# Reshaping a nanobody against cytidine deaminase

The target is a cytidine deaminase from Actinomycetota, possibly a single domain of the protein. The site studied here comprises a helix near its N terminus, a neighbouring strand and a small part of another helix.

Target sequence: MKRVSENEKLQILAKSTAIRLERSQGAAVRDLTGRTYVATNVSLPSLTLDALEATLAAAISSGASGIEAFSIWGEPASARALTAMNEFAPQAEQV

Starting nanobody: EVQLAESGGGLVEPGGSLRLSCAASGRTSSILLMGWGRQAPGKQRELVATISSEGDTIYVDSVKGRFTISRDNAKNTVYLQMNSLKPEDTAVYYCNALVLPGPNEGGDSWGQGTQVTVSS

Computed backbone of the complex, before any changes:
């Protein structure tokens, strides 16, 4: 019933986190318990993650058992990131 | 920590207007979203409107076209212009701020609330 508003919040959160940190990509995910995780892309010589990879890593390492929905702002997610999302949460909805 | 102070509530006749204000203080540089929720007696709190620092907005369907959220980033203040008020809009209105990111800090900060009553 209120899922549309929550999905719109994910879209705004993905954008806001990227803009506020002056990064080219942002992502927001909501786990199965309703917790929200956000991250931007990471670009170090020895560590390159797109925003979805970083956000998924935060969720998994925090004990999330699955993802209900996710949103990406800016540059599109890499194929590697989408593959990882499908491995962890094949039913997650991109919004 | 972020502190939120609402003002502008009151009693108004149906069809009338009110303007709510909410000033944020404290760690305001990390606020990503500001907005308003409301809670009518016996009901769950619902989203009313949300605005990002870039000006992107979300409204619940029941207020679209009647309510307008705006934000003054320099003052860390958000406003809710409420027009064409109806008895169904009667509720306590709460200011909201979402502060992201933080390793163990995330989630909404809420104000104390301001009563809006629409009644003849």
């Amino acid at each position: 019933m209120k899922r549309v508003s929550e999905n719109e919040k994910l879209q705004i959160l993905a954008k806001s986190t990227a803009i506020r940190l002056e990064r080219s990509q942002g992502a927001a995910v909501r786990d199965l318990t309703g917790r929200t995780y956000v991250a931007t892309n990471v670009s170090l010589p020895s560590l390159t993650l797109d925003a979805l990879e970083a956000t998924l890593a935060a969720a998994i390492s925090s004990g999330a058992s699955g993802i209900e929905a996710f949103s990406i702002w800016g540059e599109p997610a890499s194929a590697r990131a989408l593959t990882a999302m499908n491995e962890f949460a094949p039913q997650a909805e991109q919004v | 920590e972020v502190q939120l102070a609402e003002s502008g509530g009151g009693l108004v006749e149906p069809g009338g207007s009110l303007r709510l204000s909410c000033a944020a203080s404290g760690r305001t540089s990390s606020i990503l979203l500001m907005g308003w929720g409301r809670q009518a007696p016996g009901k769950q709190r619902e989203l009313v409107a949300t605005i990002s620092s870039e000006g992107d907005t979300i409204y619940v369907d029941s207020v679209k076209g009647r309510f307008t959220i705006s934000r003054d980033n320099a003052k860390n203040t958000v406003y809710l212009q409420m027009n064409s008020l109806k008895p169904e809009d009667t509720a306590v209105y709460y200011c909201n701020a979402l502060v992201l990111p933080g390793p163990n800090e995330g989630g909404d900060s809420w104000g104390q609330g301001t009563q809006v009553t629409v009644s003849s």

All structures and outcomes here are predictions, with no binding measurements behind them. Residues are numbered sequentially along each chain, not by an antibody scheme. Each candidate mutates the baseline, the best nanobody so far, and is compared with it. The starting design has no reliable pose on the target.

## Serine 30 to arginine, leucine 32 to lysine

According to the prediction, this candidate binds worse than the baseline. Both mutations add positive charge to the CDR1 loop, but neither design settles into a trustworthy pose, so contacts cannot explain the drop.

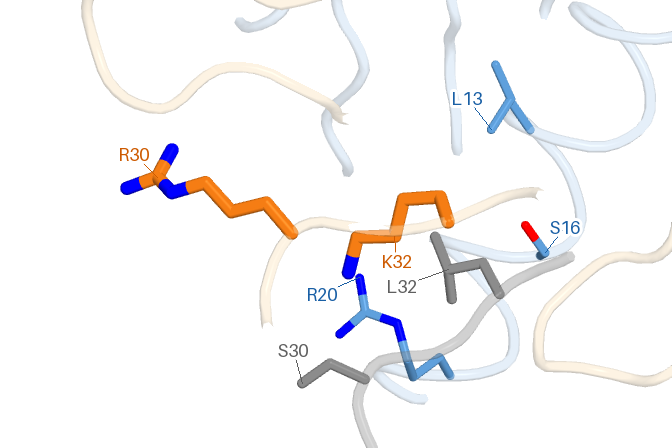
Serine 30 to arginine and leucine 32 to lysine near target Leu13, Ser16 and Arg20, with old side chains gray, new ones orange and target residues blue. Dashes in these pictures mark polar contacts in a single prediction; some don't hold up in repeat predictions, and the text doesn't count them.

## Leucine 98 to glutamate

Benchmarked against the baseline, the Glu98 candidate ranks higher for predicted binding and replaces it. A credible pose now appears, with this CDR3 residue lying against target Lys9 and Leu13 and forming a salt bridge to Lys9. Pairing opposite charges may help this early design find its place on the helix.

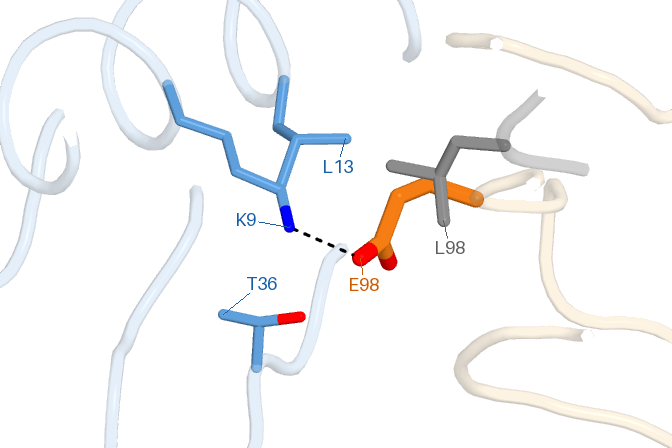
Leucine 98 to glutamate, with target Lys9, Leu13 and Thr36.

## Asparagine 104 to histidine

The modelled interaction of the His104 candidate keeps about the strength of the baseline. Neither side chain at this CDR3 position touches the target consistently, which probably explains the indifference. The baseline stands.

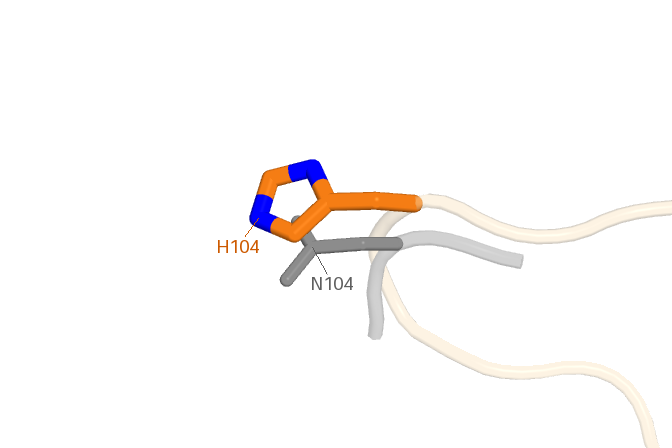
Asparagine 104 to histidine, with no target residue close enough to draw.

## Methionine 34 to leucine, glycine 106 to valine

This candidate is predicted to bind much like the baseline and is not kept. Position 34 stays out of contact. Unlike the glycine, Val106 joins the target strand, pairing backbones with Thr36 and resting on Thr36 and Val38. Binder Asn104 also gains hydrogen bonds to target Val38. However, binder Ile31 and Ser53 lose theirs to target Arg20, perhaps cancelling the gain.

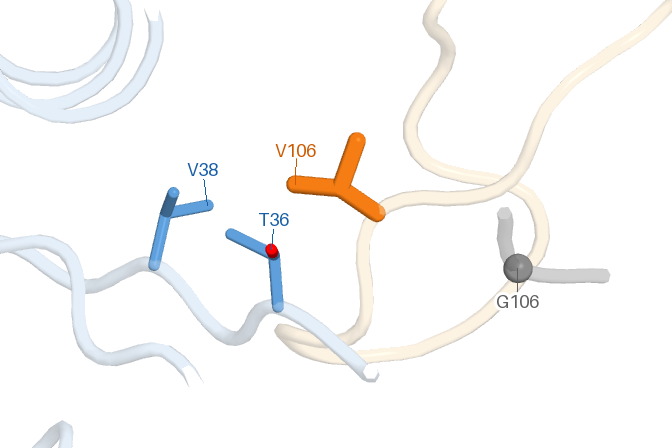
Glycine 106 to valine beside target Thr36 and Val38, with the old binder laid onto the new pose.

## Isoleucine 58 to alanine, asparagine 96 to glutamine, leucine 100 to asparagine, proline 101 to phenylalanine

Against the baseline, this candidate ranks far lower for predicted binding, and its pose becomes unreliable. In the baseline, CDR2's Ile58 covers target Ser5, Glu8, Lys9 and Ile12. Leu100 meets target Thr17 and Leu21, Pro101 meets Val38, and Asn96 grazes Lys9. Stripping hydrophobic surface from positions 58 and 100 is a plausible cause, though no mutation is isolated.

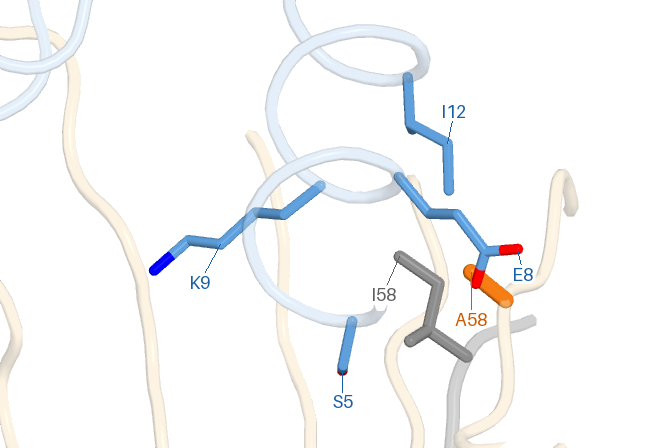
Isoleucine 58 to alanine, with target Ser5, Glu8, Lys9 and Ile12.

## Serine 53 to alanine, threonine 57 to alanine, asparagine 104 to histidine, glycine 106 to valine

The computed interaction gains strength, and all four mutations enter the baseline. In CDR2, Ala53 gives up serine's hydrogen bond to target Arg20, while Ala57 newly brushes Ile12.

CDR3 now runs along the target strand. His104 hydrogen bonds to the backbone of target Val38 and touches Ala58, while Val106 pairs backbones with Thr36 and contacts Thr36 and Val38. Between them, binder Glu105 gains a salt bridge to target Arg35 and contact with Tyr37. Neither His104 nor Val106 brought a gain earlier, so the benefit may need both, or the alanines.

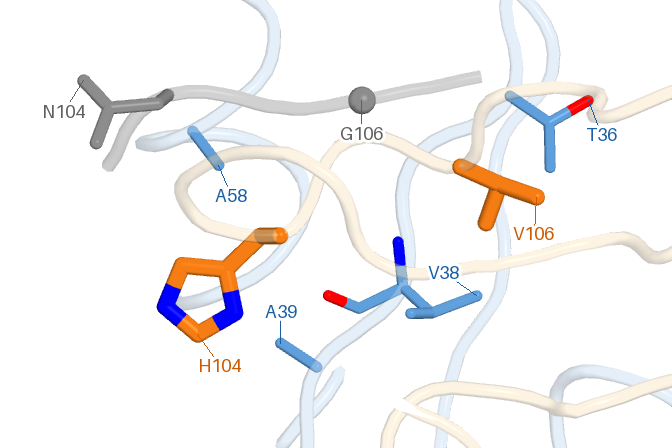
Asparagine 104 to histidine and glycine 106 to valine near target Thr36, Val38, Ala39 and Ala58, with the old binder laid onto the new pose.

## Proline 101 to isoleucine, valine 106 to serine

The prediction has this candidate binding far better, making it the baseline. Position 101 has no lasting contact before or after, and Ser106 keeps the backbone bond to target Thr36 but loses valine's packing. Elsewhere, binder Leu32 reaches target Arg20, Leu33 meets Ile12 as Asp56 leaves it, and Asp108 forms a salt bridge with Lys9. Removing the rigid proline might let the loop settle, but the two effects cannot be separated.

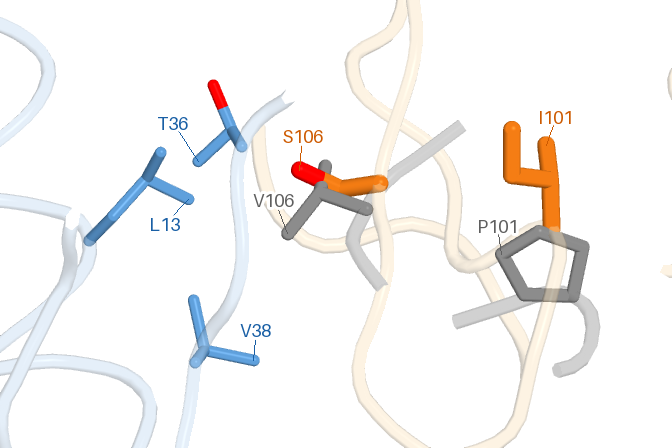
Valine 106 to serine and proline 101 to isoleucine, with target Leu13, Thr36 and Val38.

## Glutamate 98 to arginine, valine 99 to arginine

This candidate ranks below the baseline for predicted binding. Arg98 finds a salt bridge with target Glu6, but puts positive charge beside Lys9, glutamate's former partner. Binder Asp108 loses its bridge to that lysine too. Position 99 remains out of contact, so repulsion at 98 is the likelier cause.

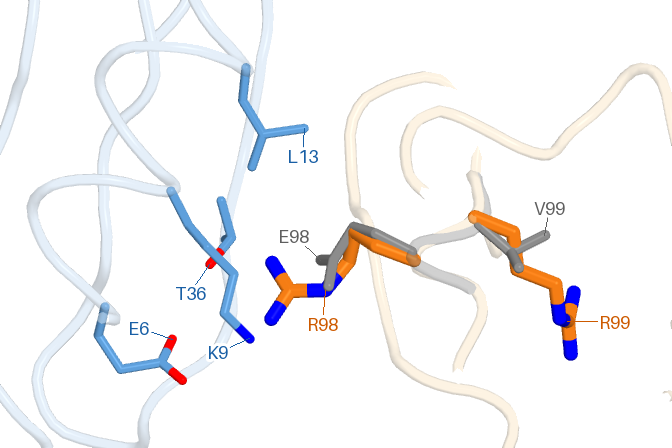
Glutamate 98 to arginine and valine 99 to arginine, with target Glu6, Lys9, Leu13 and Thr36.

## Glutamate 98 to glutamine, aspartate 108 to glutamine

The modelled interaction holds roughly its strength, and the baseline is unchanged. The salt bridges to target Lys9 disappear, but Gln98 hydrogen bonds to it and still lies on Leu13. Gln108 only skims target Glu6 and Lys9. Neutral partners therefore seem adequate here, although reversing the charge appears costly.

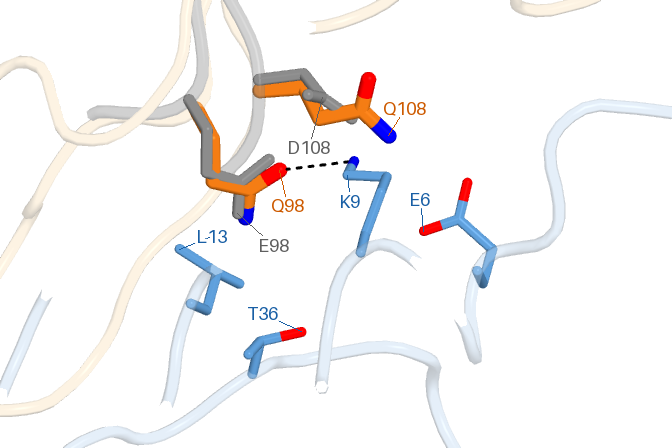
Glutamate 98 to glutamine and aspartate 108 to glutamine, with target Glu6, Lys9, Leu13 and Thr36.

## Serine 52 to threonine, aspartate 108 to tryptophan

By prediction, this candidate binds far worse than the baseline. Ser52 only grazes target Ser16, whereas threonine presses on Ile12 and Ser16. Trp108 trades the salt bridge for glancing contact with target Lys9 and Gly34. Since the previous candidate tolerates losing that bridge, added bulk at either position is a more plausible explanation.

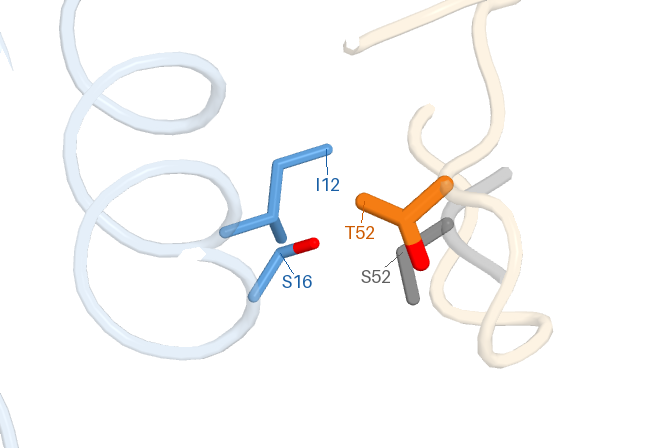
Serine 52 to threonine, with target Ile12 and Ser16.

## Serine 106 to lysine

The Lys106 candidate ranks lower than the baseline for predicted binding. It retains the backbone bond to target Thr36 and adds packing on Thr36 and Leu13. Yet binder Leu33 leaves target Ile12, and Asp108 loses its bridge to Lys9. A long side chain between strand and helix may unsettle the surrounding contacts.

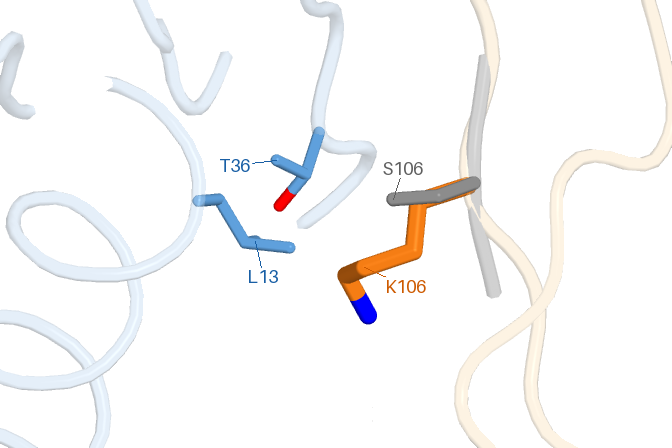
Serine 106 to lysine, with target Leu13 and Thr36.

## Leucine 100 to arginine, serine 106 to lysine

The computed interaction loses much of the baseline's strength. Leu100 lightly touches target Arg20 and Val38, while arginine grazes only Val38. Lys106 again reaches target Leu13 but now lacks the backbone bond to Thr36, and binder His104 loses a hydrogen bond to Val38. The drop exceeds that of Lys106 alone, suggesting that Arg100 further disturbs the strand pairing.

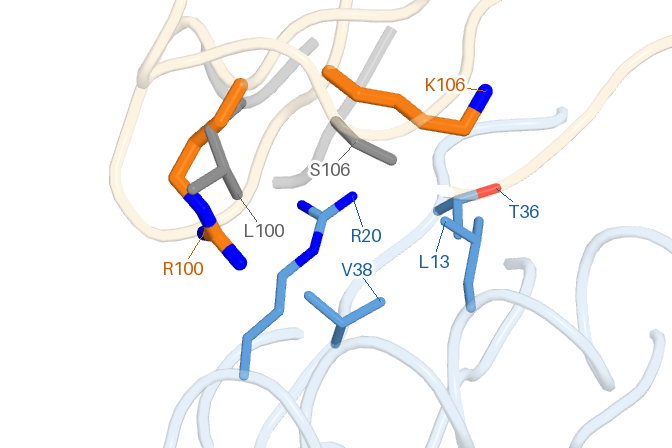
Serine 106 to lysine and leucine 100 to arginine, with target Leu13, Arg20, Thr36 and Val38.

## Histidine 104 to valine, serine 106 to arginine

This candidate is expected to bind far worse than the baseline. Val104 keeps the backbone pairing with target Val38 and the contact with Ala58, but cannot make histidine's side-chain hydrogen bond. Arg106 stays bonded to target Thr36 and extends to Leu13, as lysine does, while binder Asp108 again parts from Lys9. Both mutations may contribute.

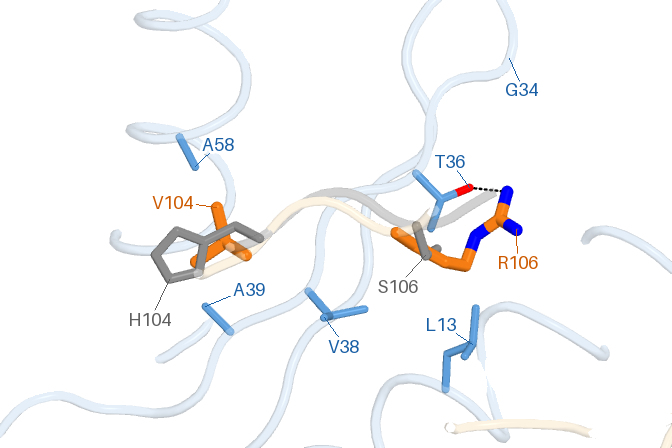
Histidine 104 to valine and serine 106 to arginine, with target Leu13, Thr36, Val38 and Ala58.

## Leucine 32 to valine, leucine 33 to phenylalanine, leucine 100 to phenylalanine, glutamate 105 to valine

This candidate ranks far below the baseline for predicted binding, and the pose moves. Val32 keeps target Leu13 but loses Arg20. Phe33 covers Lys9, Ile12 and Leu13 as leucine does, and Phe100 leans on Val38. Val105 abandons target Arg35 and Tyr37 to pair with Thr36, while binder His104 loses its backbone pairing with Val38. CDR3 appears to slip along the strand, though no single mutation can be blamed.

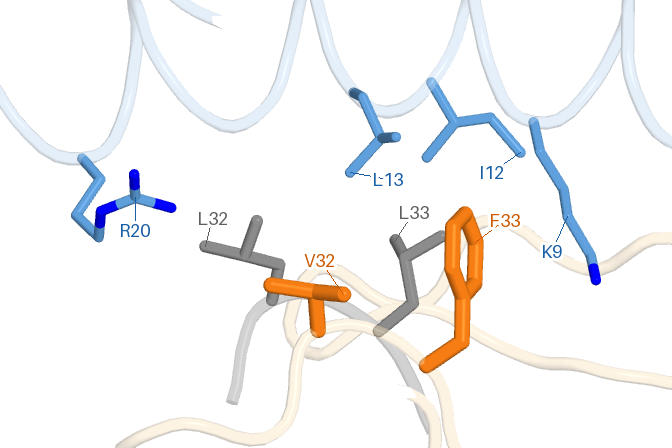
Leucine 33 to phenylalanine and leucine 32 to valine, with target Lys9, Ile12, Leu13 and Arg20.

## Valine 99 to arginine, serine 106 to valine

The modelled interaction gains greatly in strength, and this candidate becomes the baseline. Val106 keeps the backbone bond to target Thr36 and restores the packing on Thr36 and Val38 that serine lacks. Binder Asp56 returns to target Ile12, while Leu32 leaves Arg20 and Asp108 leaves Lys9. Compact, branched valine suits a strand, but Arg99 could help indirectly despite making no steady contact. An earlier large predicted gain accompanies the reverse swap at 106, so context probably matters.

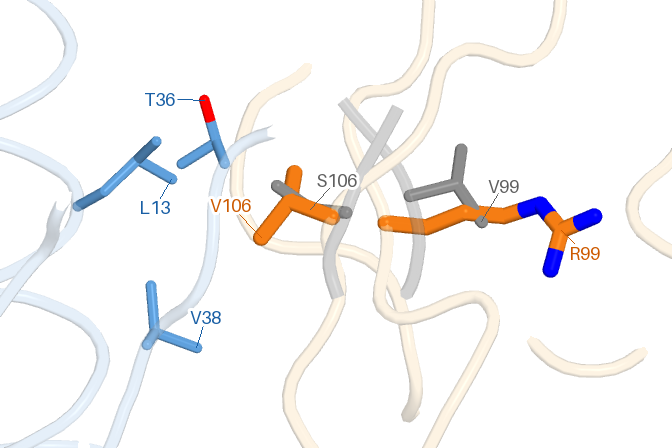
Serine 106 to valine and valine 99 to arginine, with target Leu13, Thr36 and Val38.

## Leucine 100 to methionine, valine 106 to tyrosine

According to the prediction, this candidate binds far worse than the baseline. Met100 sits more fully on target Val38 than leucine does. Tyr106 keeps the Thr36 backbone bond but exchanges Val38 for Leu13, and binder Glu105 loses target Tyr37. This fits the idea that large residues crowd position 106, although methionine may share responsibility.

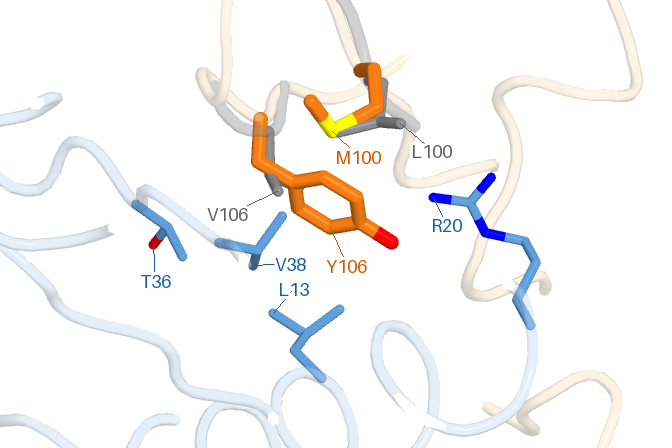
Valine 106 to tyrosine and leucine 100 to methionine, with target Leu13, Arg20, Thr36 and Val38.

## Glutamate 98 to leucine

The Leu98 candidate ranks about level with the baseline for predicted binding, so glutamate stays. Leucine gives up the salt bridge and packing with target Lys9 and rests on Leu13, which binder Val106 now also touches. Hydrophobic contact may compensate, and the charge that helps early on seems optional in this more developed interface.

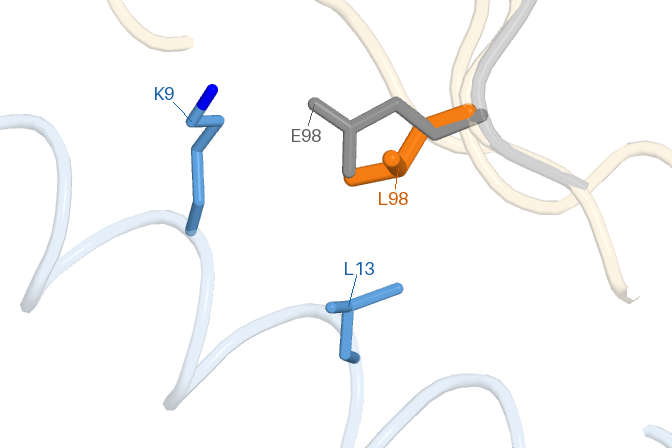
Glutamate 98 to leucine, with target Lys9 and Leu13.

## Serine 29 to aspartate, leucine 33 to valine, glutamate 54 to glutamine, valine 106 to alanine

The computed interaction loses strength against the baseline. Asp29 drops serine's faint contact with target Arg20, and the shorter Val33 no longer reaches Lys9. Gln54 keeps target Ile19 but loses the hydrogen bond and packing with Ser16, while Ala106 loses Val38. New hydrogen bonds from binder Leu32 to Ser16 and Asn96 to Lys9 apparently cannot offset these scattered losses.

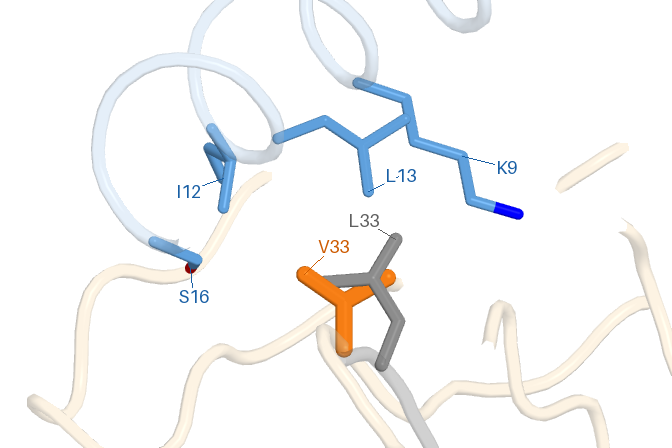
Leucine 33 to valine, with target Lys9, Ile12, Leu13 and Ser16.

## The resulting nanobody

The best design overall carries Ala53, Ala57, Glu98, Arg99, Ile101, His104 and Val106. It is predicted to bind far better than the start, with a confidently modelled interface.

Final sequence: EVQLAESGGGLVEPGGSLRLSCAASGRTSSILLMGWGRQAPGKQRELVATISAEGDAIYVDSVKGRFTISRDNAKNTVYLQMNSLKPEDTAVYYCNAERLIGPHEVGDSWGQGTQVTVSS

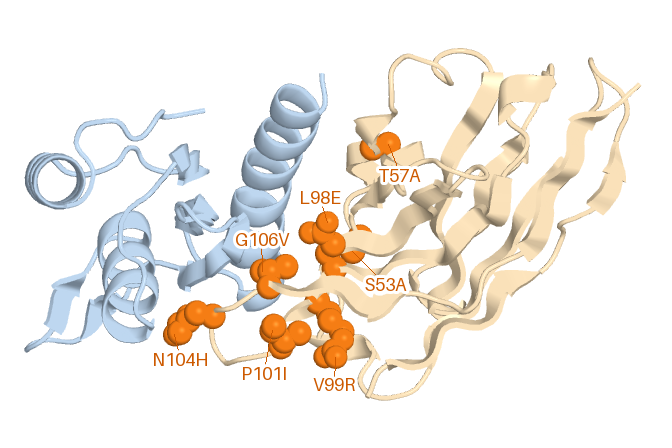
The whole final complex, with the target pale blue, the binder pale orange and side chains that differ from the start as orange spheres.

## What this target wants from a binder

On the helix, the predictions favor hydrophobic cover bordered by polar partners. Binder Leu32, Leu33 and Ile58 together cover target Lys9, Ile12 and Leu13, with Thr50 also against Lys9. At the edge, binder Glu54 hydrogen bonds to target Ser16 and Asp56 forms a salt bridge with Lys15. Position 98, beside target Lys9, accepts glutamate, glutamine or leucine once the interface is established.

On the strand, they favor backbone pairing from CDR3. Binder His104 pairs with target Val38 and adds a side-chain hydrogen bond, Glu105 lies on Tyr37, and a compact residue at 106, valine in the best design, pairs with Thr36.

The predictions argue against positive charge at 98 and long or bulky side chains at 106. More tentatively, since these mutations never come alone, they discourage enlarging positions 52 and 108 or replacing Leu100. Extra contact on one residue is a poor guide when it disturbs the fit around it.